# Substitutions in a nanobody designed against Schizosaccharomyces N-alpha-acetyltransferase 40

The starting design was a 121-residue nanobody (VHH) directed at N-alpha-acetyltransferase 40 from Schizosaccharomyces. All structures and outcomes described here were computed, not measured, and real binding may differ. Residues are numbered sequentially along each chain, without an antibody numbering scheme.

Target sequence: MTDKTKQKWNISDEAYLEKNGLTMEFFSLMENNALKECFALVKENMQCLYENSVLRWDEGEKWREMSMDTLRYVCLYSTERHELVGFMSFEETVEADLPCLYLYELQITMKMRRKGCGSWLMKQLLRIAERRQIPYVFLTVFGKNEQALKFYRQFHFSPHATSPQSKMFRSGKVVHPDYYILYTRV

Starting design: QVQLVESGGGLVQAGGSLRLSCAASGYTFSRYTMGWFRQAPGKEREGVAAMYGVSGSTLYADSVKGRFTISRDKGKNTVYLQMDSLKPEDTATYYCAALISVAGGGYPVQWGQGTQVTVSS

Predicted complex (target, then binder):
């Protein structure tokens, strides 16, 4: 990793970072030590959900997934202790023939939830897309995750035509699909 | 909408072979884990084979090891299941599945509609 790589992706909203005692690091190519911290956060947050899925949690495969050299990372640390408090990972790709950034992971520690970290990271993702002249951002989200759906709607994400759709029954009950594919134009 | 379309099922005699295909539309599958599952009448759906999207590592149910092979075309949205030395107990509806990576972690499953495989004695 080089200082030039970190500097290129250091997208400031410095007032937010200073107010919350946070330091941001950008990784164009993820470092092993930083990846270990991100992996531990994913495991802490999500392992039990994976154990109830069709495929069980597999540490080796998750590590390989998170190690893809197409992934870029933005990590947030407490300045005082240099402790990871949240991160996002994304890749530049094409979805449904649209050039995009694809948000792969967005994870926040319990302590830092509801303090604007997720919004800050999302704003940085949108700014990165704008600067790189990438017209879309895509993501996938669990259909049952109402909080995440509300969060992404704030950033004007909506279901893409390729997304599974909700179904409304005569009772007025809305059944969400297992997941949505959401996108927004930058 | 993302769709998984299975093909290649049919009727075959015991000891024969079939090759199932699963084509995905709307996505590049290089980041998804793909799998094959089957369900015989009156039984629960069971995993048959899977291929991890990033590593390409494969998993097989013990009942099919050495007889079935999962593969995919590099860079394509198609996964295959080569089924050799078929037995009557392999008779089932075979489903393709994609494990969709979600922001915030987790893998919801996209299922295909299924293709029937019938192995006669």
């Amino acid at each position: 990793m080089t200082d030039k790589t970190k500097q290129k992706w250091n997208i400031s909203d410095e007032a937010y970072l200073e107010k919350n005692g946070l330091t941001m690091e950008f990784f164009s190519l993820m470092e092993n030590n930083a990846l270990k911290e991100c992996f531990a956060l994913v495991k802490e947050n999500m392992q039990c959900l994976y154990e109830n899925s069709v495929l069980r949690w597999d540490e080796g495969e998750k590590w390989r997934e998170m190690s893809m050299d197409t992934l870029r990372y933005v990590c947030l640390y407490s300045t005082e202790r240099h402790e990871l408090v949240g991160f996002m990972s994304f890749e530049e790709t094409v979805e449904a023939d649209l050039p995009c950034l694809y948000l792969y992971e967005l994870q926040i520690t319990m302590k830092m939830r509801r303090k604007g970290c997720g919004s800050w990271l999302m704003k940085q993702l949108l700014r990165i897309a704008e600067r790189r002249q990438i017209p879309y951002v895509f993501l996938t989200v669990f259909g049952k995750n109402e909080q995440a759906l509300k969060f992404y709607r704030q950033f004007h994400f909506s279901p893409h035509a390729t997304s599974p759709q909700s179904k409304m029954f005569r009772s007025g009950k809305v059944v969400h699909p297992d997941y949505y594919i959401l996108y927004t134009r930058v | 909408q993302v769709q998984l379309v299975e093909s290649g099922g049919g009727l075959v005699q015991a000891g024969g072979s079939l090759r199932l295909s699963c084509a995905a539309s709307g996505y590049t599958f290089s980041r998804y884990t793909m799998g094959w599952f089957r369900q015989a009448p009156g039984k629960e759906r069971e995993g048959v084979a899977a291929m991890y999207g990033v590593s390409g590592s494969t998993l097989y149910a013990d009942s099919v090891k050495g007889r079935f092979t999962i593969s995919r075309d590099k860079g394509k949205n198609t996964v295959y299941l080569q089924m050799d030395s078929l037995k009557p107990e392999d008779t089932a509806t075979y489903y393709c599945a994609a494990l969709i990576s979600v922001a915030g972690g987790g893998y919801p499953v996209q299922w295909g509609q299924g293709t029937q495989v019938t192995v006669s004695s």

CDR3 supplied most of the modelled interface. Binder Val102 and Ala103 lay against target strands around Thr140 and Leu103, while binder Tyr107 touched target Tyr50 and hydrogen-bonded to target Glu65. Binder Phe37, Leu99 and Val109 met a target loop carrying Val54 and Leu55. CDR2 faced the target helix bearing Glu61, and Arg31 in CDR1 formed salt bridges with target Glu91 and Glu95.

## 1. Y27R, V102H and A103Y

Binding with Y27R, V102H and A103Y was predicted to worsen, and the variant could not be placed reliably on the target. Binder Tyr27 had only grazed target Ile181, but binder Val102 had rested against target Thr140, Val141 and Phe142, and binder Ala103 had made a backbone hydrogen bond with target Thr140. Two aromatic rings may have crowded this close approach, although no substitution was isolated. The starting design was retained.

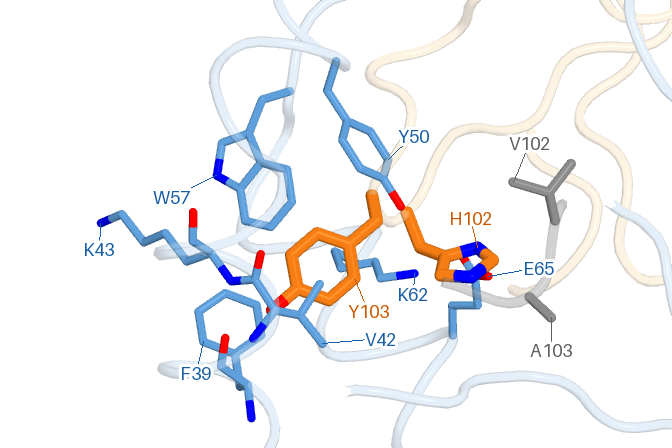
A103Y and V102H overlaid on the earlier design's pose near target Tyr50, Trp57 and Glu65, with old side chains in gray, new ones in orange and target residues in blue. Throughout, dashed lines are the polar contacts of just the one model drawn; the text goes by what most predictions agree on, which may be fewer bonds.

## 2. Y27M, A103H and Q110T

Following Y27M, A103H and Q110T, the target was expected to be bound less well than by the starting design. Again no dependable binding mode emerged. Histidine may have been awkward at binder position 103, beside target Leu103, and the shorter threonine may have fallen short of target Tyr179, to which binder Gln110 had hydrogen-bonded. The set was discarded.

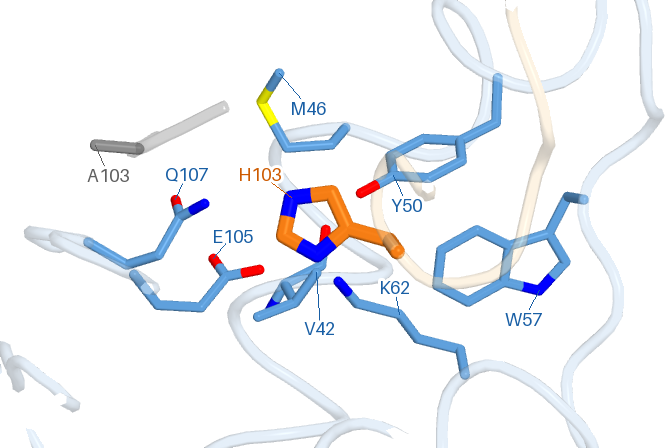
A103H overlaid on the earlier design's pose, with target Met46, Tyr50, Glu105 and Gln107.

## 3. L99F

Next to the starting design, the L99F variant was predicted to bind far better. Binder Leu99 had touched only target Leu55, whereas phenylalanine covered target Val54 as well. The broader ring probably buried more of this hydrophobic loop and helped seat CDR3: binder Ala103 gained a backbone hydrogen bond with target Leu106, and binder Tyr107 reached target Leu55. Binder Arg31 lost contact with target Tyr104. L99F was carried forward.

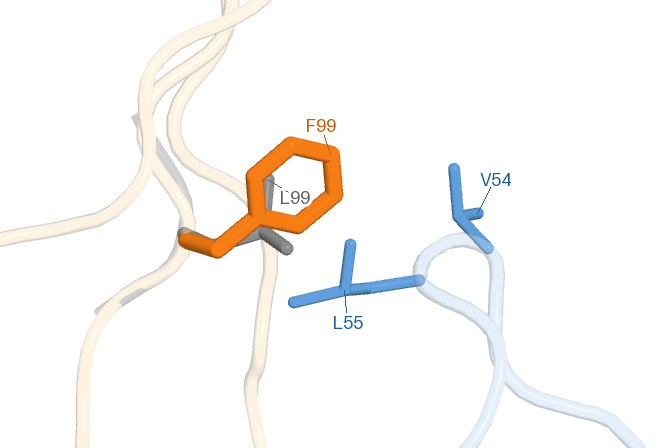
L99F beside target Val54 and Leu55.

## 4. Y107V

Y107V was expected to weaken binding severely, and it left the nanobody without a well-defined position. Binder Tyr107 had lain against target Tyr50, Leu55 and Glu65, and had hydrogen-bonded to that glutamate. Valine has neither the reach of the ring nor a hydroxyl, so it presumably could not fill either role. Tyrosine was kept.

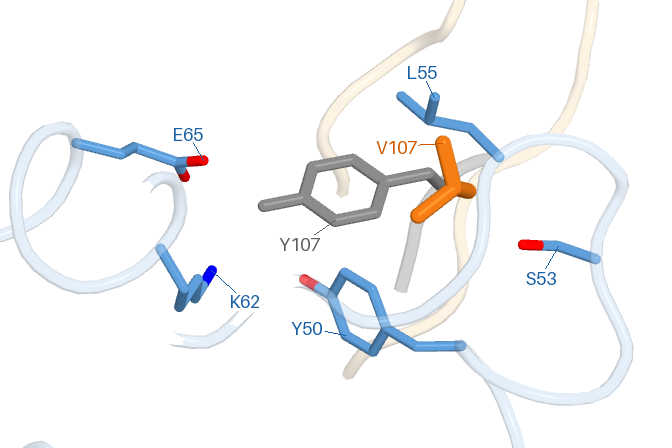
Y107V with target Tyr50, Leu55 and Glu65.

## 5. R31L and S101R

If the binder took on R31L and S101R, its predicted engagement with the target was enhanced. Binder Leu31 made no lasting contact, giving up the arginine's salt bridge with target Glu91 and its contact with target Met68. Binder Arg101 stayed against target Tyr104 but lacked the serine's hydrogen bonds to that residue and target Glu65.

These local losses did not explain the gain. A resettling of CDR1 may have contributed, since binder Thr28 now met target Ile181, and binder Phe29 touched target Thr93 and formed a backbone hydrogen bond to target Glu95. Both substitutions entered the best design so far.

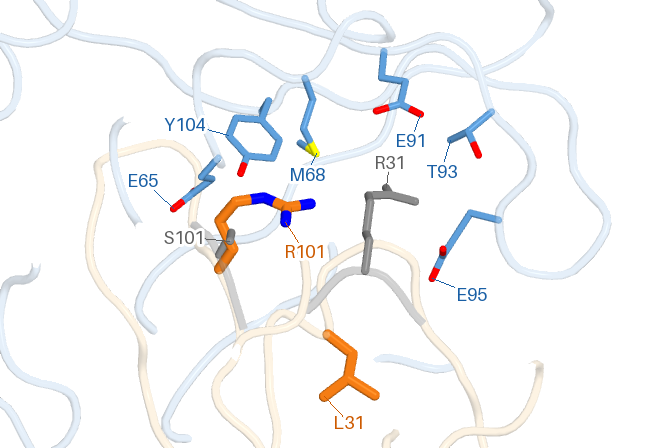
S101R and R31L with target Glu65, Met68, Glu91 and Tyr104.

## 6. T28L, V102I and G105N

The main effect of T28L, V102I and G105N was a much weaker predicted interaction, with no trustworthy placement of the binder. Leucine could not reproduce the side-chain hydrogen bonding of binder Thr28, which had engaged target Glu95, and isoleucine enlarged the residue facing target Val141. Binder Gly105 had skirted target Met46, Leu49, Tyr50 and Gln107, where there may have been little room for asparagine. The contributions could not be separated, and none was kept.

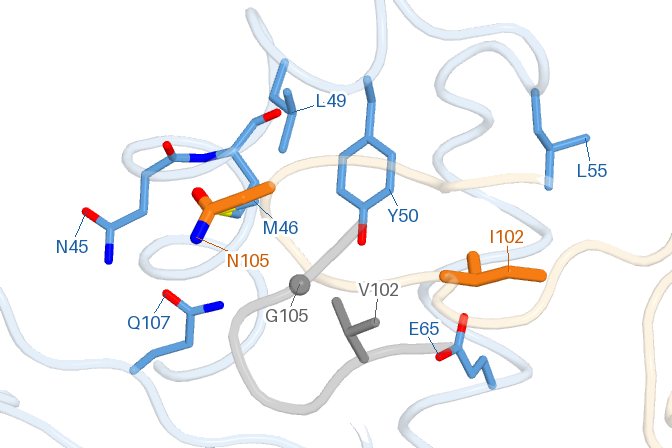
V102I and G105N overlaid on the earlier design's pose near target Met46, Leu49, Tyr50 and Gln107.

## 7. S30G

Binding with S30G worsened in the prediction. Binder Ser30 had touched target Tyr102 and hydrogen-bonded to target Thr140, while glycine held no persistent contact. Binder Thr28 also lost target Glu95 and Ile181, which binder Tyr27 touched instead. Removing the side chain and freeing the backbone probably loosened CDR1, and serine was retained.

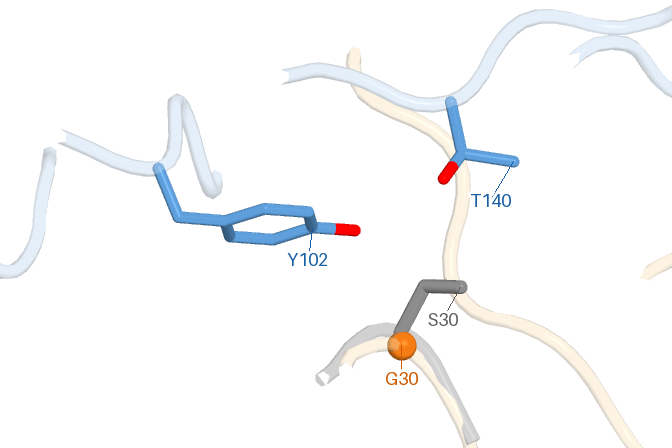
S30G with target Tyr102 and Thr140.

## 8. P108A

Following P108A, the target was expected to be bound about as well as by the best design so far. Alanine preserved the binder proline's contacts with target Phe142 and Tyr179 but lost the one with target Asp178. A methyl group thus seemed sufficient beside these aromatic residues. The substitution was not adopted from this variant.

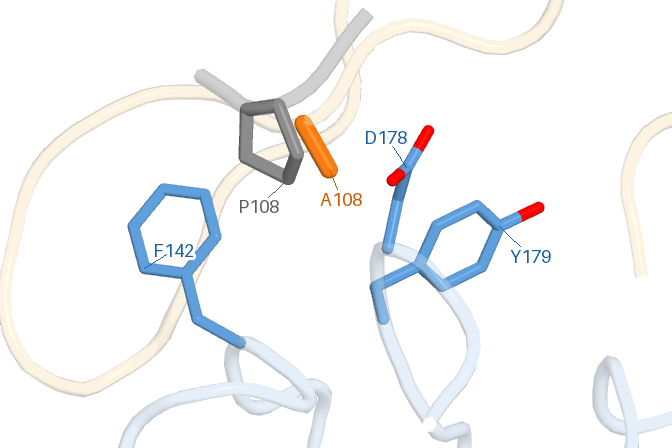
P108A with target Phe142, Asp178 and Tyr179.

## 9. S30T, Y52D and S55G

Compared with the best design so far, the variant with S30T, Y52D and S55G was predicted to bind far worse, and its position was uncertain. Binder Tyr52 had leaned on target Leu55 and Glu61, and binder Ser55 had hydrogen-bonded to that glutamate. Aspartate probably brought a repelling charge to this acidic surface just as glycine removed the hydroxyl. Added bulk at binder position 30, near target Thr140, may also have mattered. All three were dropped.

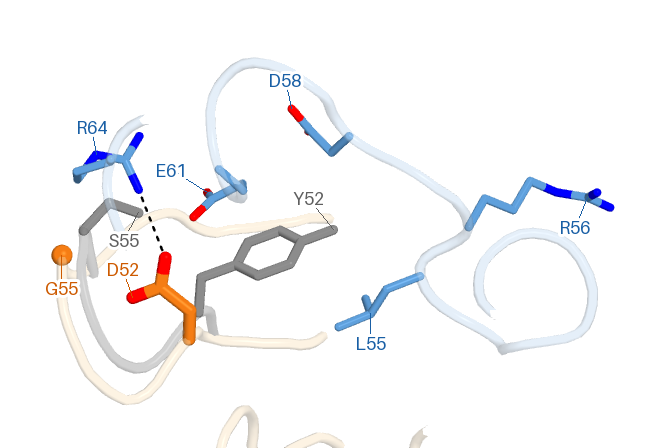
Y52D and S55G with target Leu55, Asp58, Glu61 and Arg64.

## 10. F29M and I100F

F29M and I100F were expected to leave binding essentially as it was. Binder Met29 kept target Thr93, Tyr102 and the backbone hydrogen bond to target Glu95, though it lost target Glu91 and Tyr104. Binder Phe100 met target Tyr179, as isoleucine had. Both positions appeared to tolerate another hydrophobic side chain, but the pair was not carried forward.

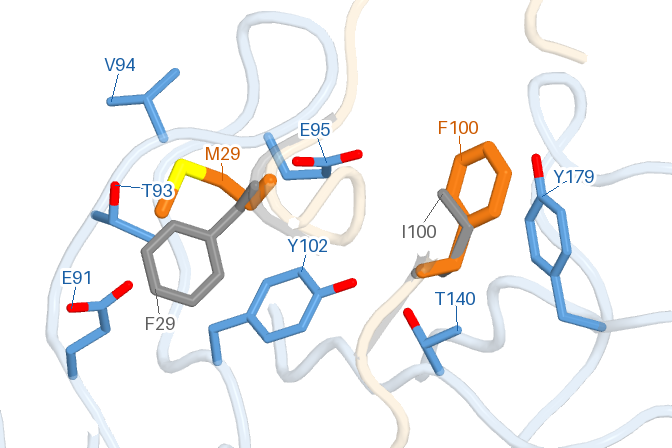
F29M and I100F with target Thr93, Glu95, Tyr102 and Tyr179.

## 11. Y32D, G104Q and P108A

With Y32D, G104Q and P108A, the binder's computed engagement with the target was enhanced. Binder Gln104 kept the glycine's backbone hydrogen bond to target Gln107 and extended to a target helix, touching Ala148 and hydrogen-bonding to Tyr152. Binder Asp32 gave up the tyrosine's contacts with target Leu55 and Glu65, while binder Thr33 regained target Leu55. Binder Ala108 again met target Phe142 and Tyr179.

P108A alone had been neutral and the glutamine's long, polar side chain offered a plausible explanation, but its effect was not separated from that of Y32D. All three were carried forward.

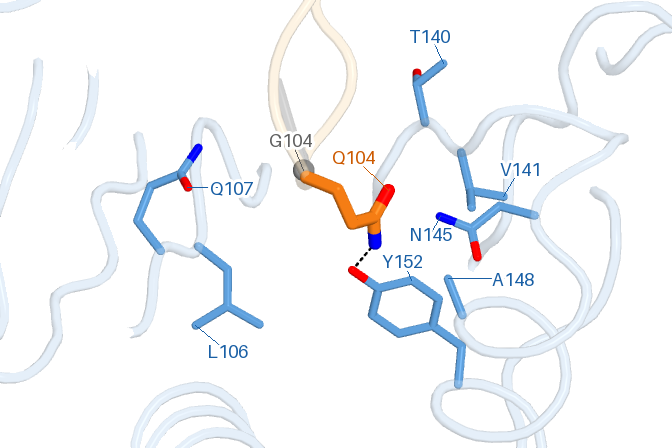
G104Q with target Gln107, Ala148 and Tyr152.

## 12. T33I, A103Y and A108Y

The combination of T33I, A103Y and A108Y greatly weakened the modelled interaction, and no credible complex was obtained. Binder Thr33 had touched target Leu55, binder Ala108 had adjoined target Phe142 and Tyr179, and binder Ala103 had made backbone hydrogen bonds with target Leu106 and Thr140. All three replacements added volume and may have prevented this close fit. As before, an aromatic residue at position 103 accompanied loss of the binding mode. The set was discarded.

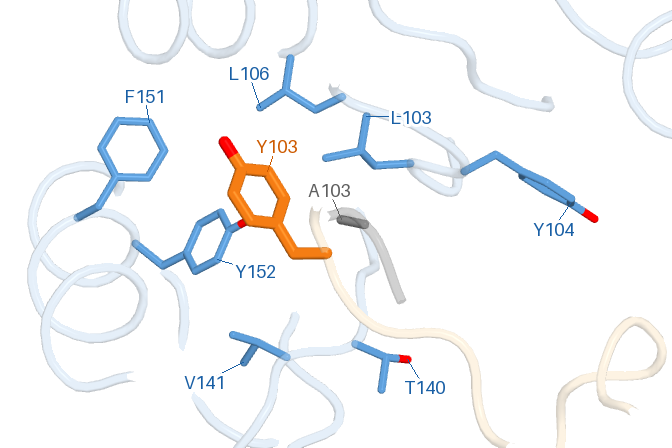
A103Y with target Leu103, Leu106, Thr140 and Tyr152.

## 13. Y52F, F99M and V102I

Binding with Y52F, F99M and V102I was predicted to worsen. Binder Phe52 still touched target Glu61, and binder Ile102 kept the valine's contacts with target Thr140, Val141 and Phe142. Binder Met99, like the original leucine, reached target Leu55 but not Val54. That loss was the likeliest cause, given the result for L99F alone. The best design so far was unchanged.

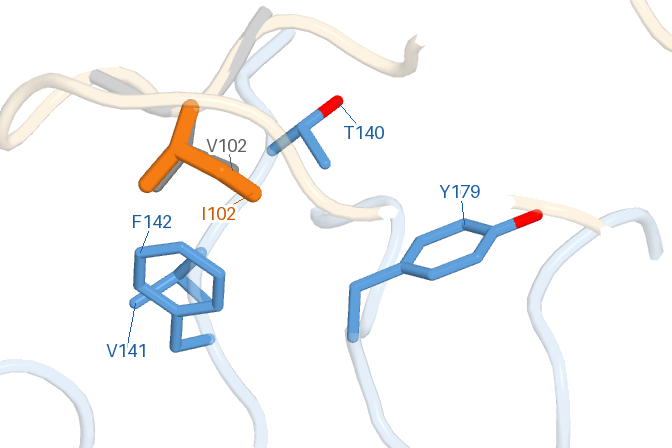
V102I with target Thr140, Val141 and Phe142.

## 14. Y52R, Q104G and V109I

Following Y52R, Q104G and V109I, the target was expected to be bound less well than by the best design so far. Binder Arg52 gained a salt bridge with target Glu61, and binder Ile109 stayed against target Val54. Reverting binder position 104 to glycine, however, removed the contacts with target Ala148 and Tyr152 and the hydrogen bond to target Gln107. This supported a role for the glutamine without isolating it. The variant was set aside.

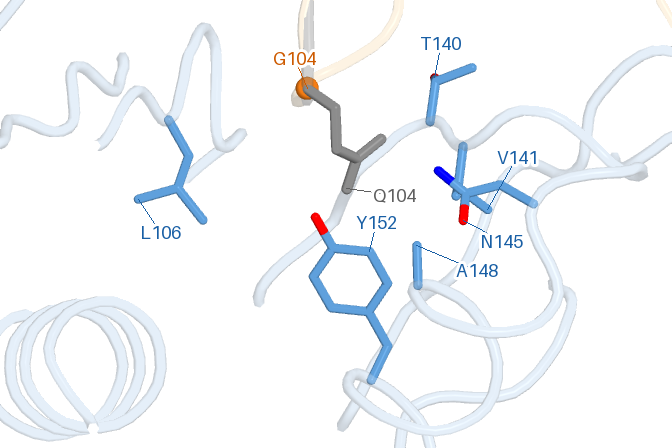
Q104G with target Leu106, Ala148 and Tyr152.

## 15. S55A, Y107F and V109E

Next to the best design so far, the variant with S55A, Y107F and V109E bound far worse in the prediction. Binder Ala55 lost the hydrogen bond to target Glu61. Binder Phe107 kept target Tyr50 and Leu55 but could not hydrogen-bond to target Glu65. Binder Glu109 made only glancing contact with target Val54 and placed a like charge near target Asp178. Any of these changes could have contributed, and none was kept.

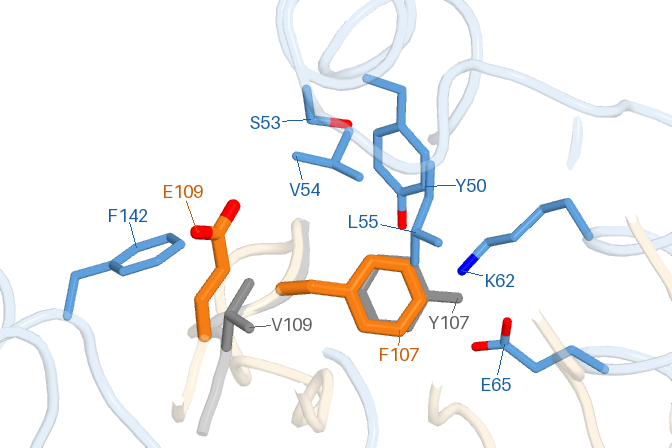
Y107F and V109E with target Tyr50, Val54, Leu55 and Glu65.

## 16. V109I

V109I was expected to leave binding about the same. Isoleucine lay against target Val54 as the binder's valine had, and binder Thr28 gained a backbone hydrogen bond to target Glu95. The extra carbon seemed to add little, which also made it an unlikely cause of the decline in variant 14. Valine was retained.

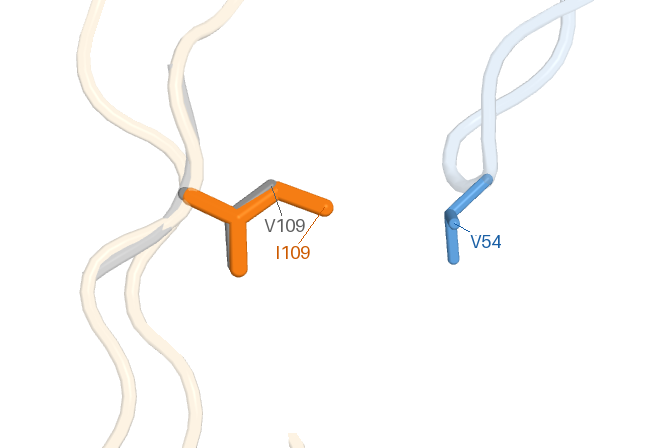
V109I beside target Val54.

## 17. S57K and A103I

If the binder took on S57K and A103I, its predicted engagement was impaired. Binder Lys57 formed a salt bridge with target Asp58, where serine had only brushed target Glu61. Binder Ile103 kept its backbone hydrogen bonds and added contacts with target Glu105, Leu106, Leu139, Val141 and Tyr152. Binder Gln104, however, lost target Ala148 and Tyr152, suggesting that isoleucine competed with its neighbor for space. Neither substitution was adopted.

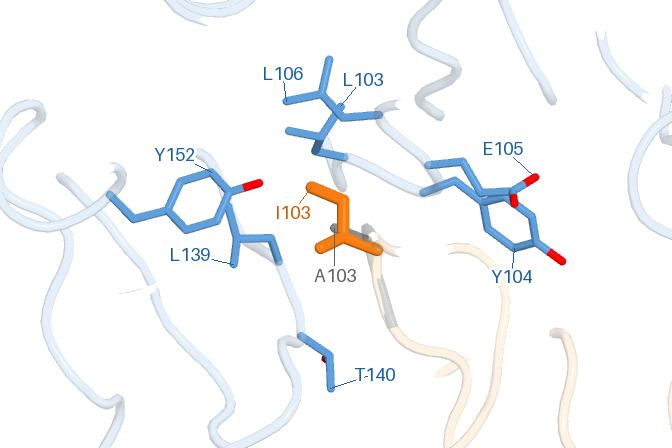
A103I with target Leu103, Leu106, Leu139 and Tyr152.

## The final design and the target's preferences

The best design overall was variant 11, carrying R31L, Y32D, L99F, S101R, G104Q and P108A. It was predicted to bind far better than the starting design, with a confidently modelled interface. In that model, binder Arg101 formed a salt bridge with target Glu65 and a hydrogen bond to target Tyr104, although it lay near the like charge of target Lys62.

Final design: QVQLVESGGGLVQAGGSLRLSCAASGYTFSLDTMGWFRQAPGKEREGVAAMYGVSGSTLYADSVKGRFTISRDKGKNTVYLQMDSLKPEDTATYYCAAFIRVAQGGYAVQWGQGTQVTVSS

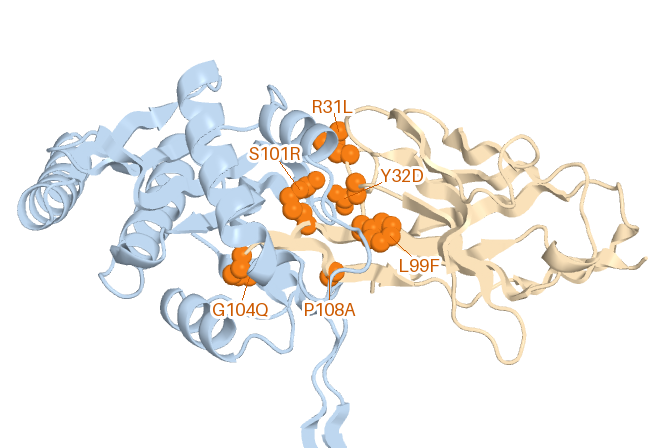
The whole final complex, with the target in pale blue, the binder in pale orange and side chains that differ from the start as orange spheres.

The predictions favored an interface carried by CDR3. The clearest preferences were for phenylalanine at binder position 99, covering target Val54 and Leu55, and tyrosine at 107, linking target Tyr50 to Glu65. Evidence from combined substitutions favored alanine at 103, where the backbone paired with the target, and glutamine at 104, reaching target Tyr152. Valine or isoleucine suited binder position 109, and proline or alanine suited 108. Outside CDR3, the models favored serine over glycine at 30 and, less certainly, a hydroxyl at 55 facing target Glu61.

Changes to avoid, on these predictions, were shrinking binder Tyr107 and, with the caveat that they were tested only in combination, enlarging Ala103, adding a side chain at 105 or placing acidic residues at 52 or 109. New salt bridges from CDR2 did not improve predicted binding when CDR3 contacts were lost alongside them.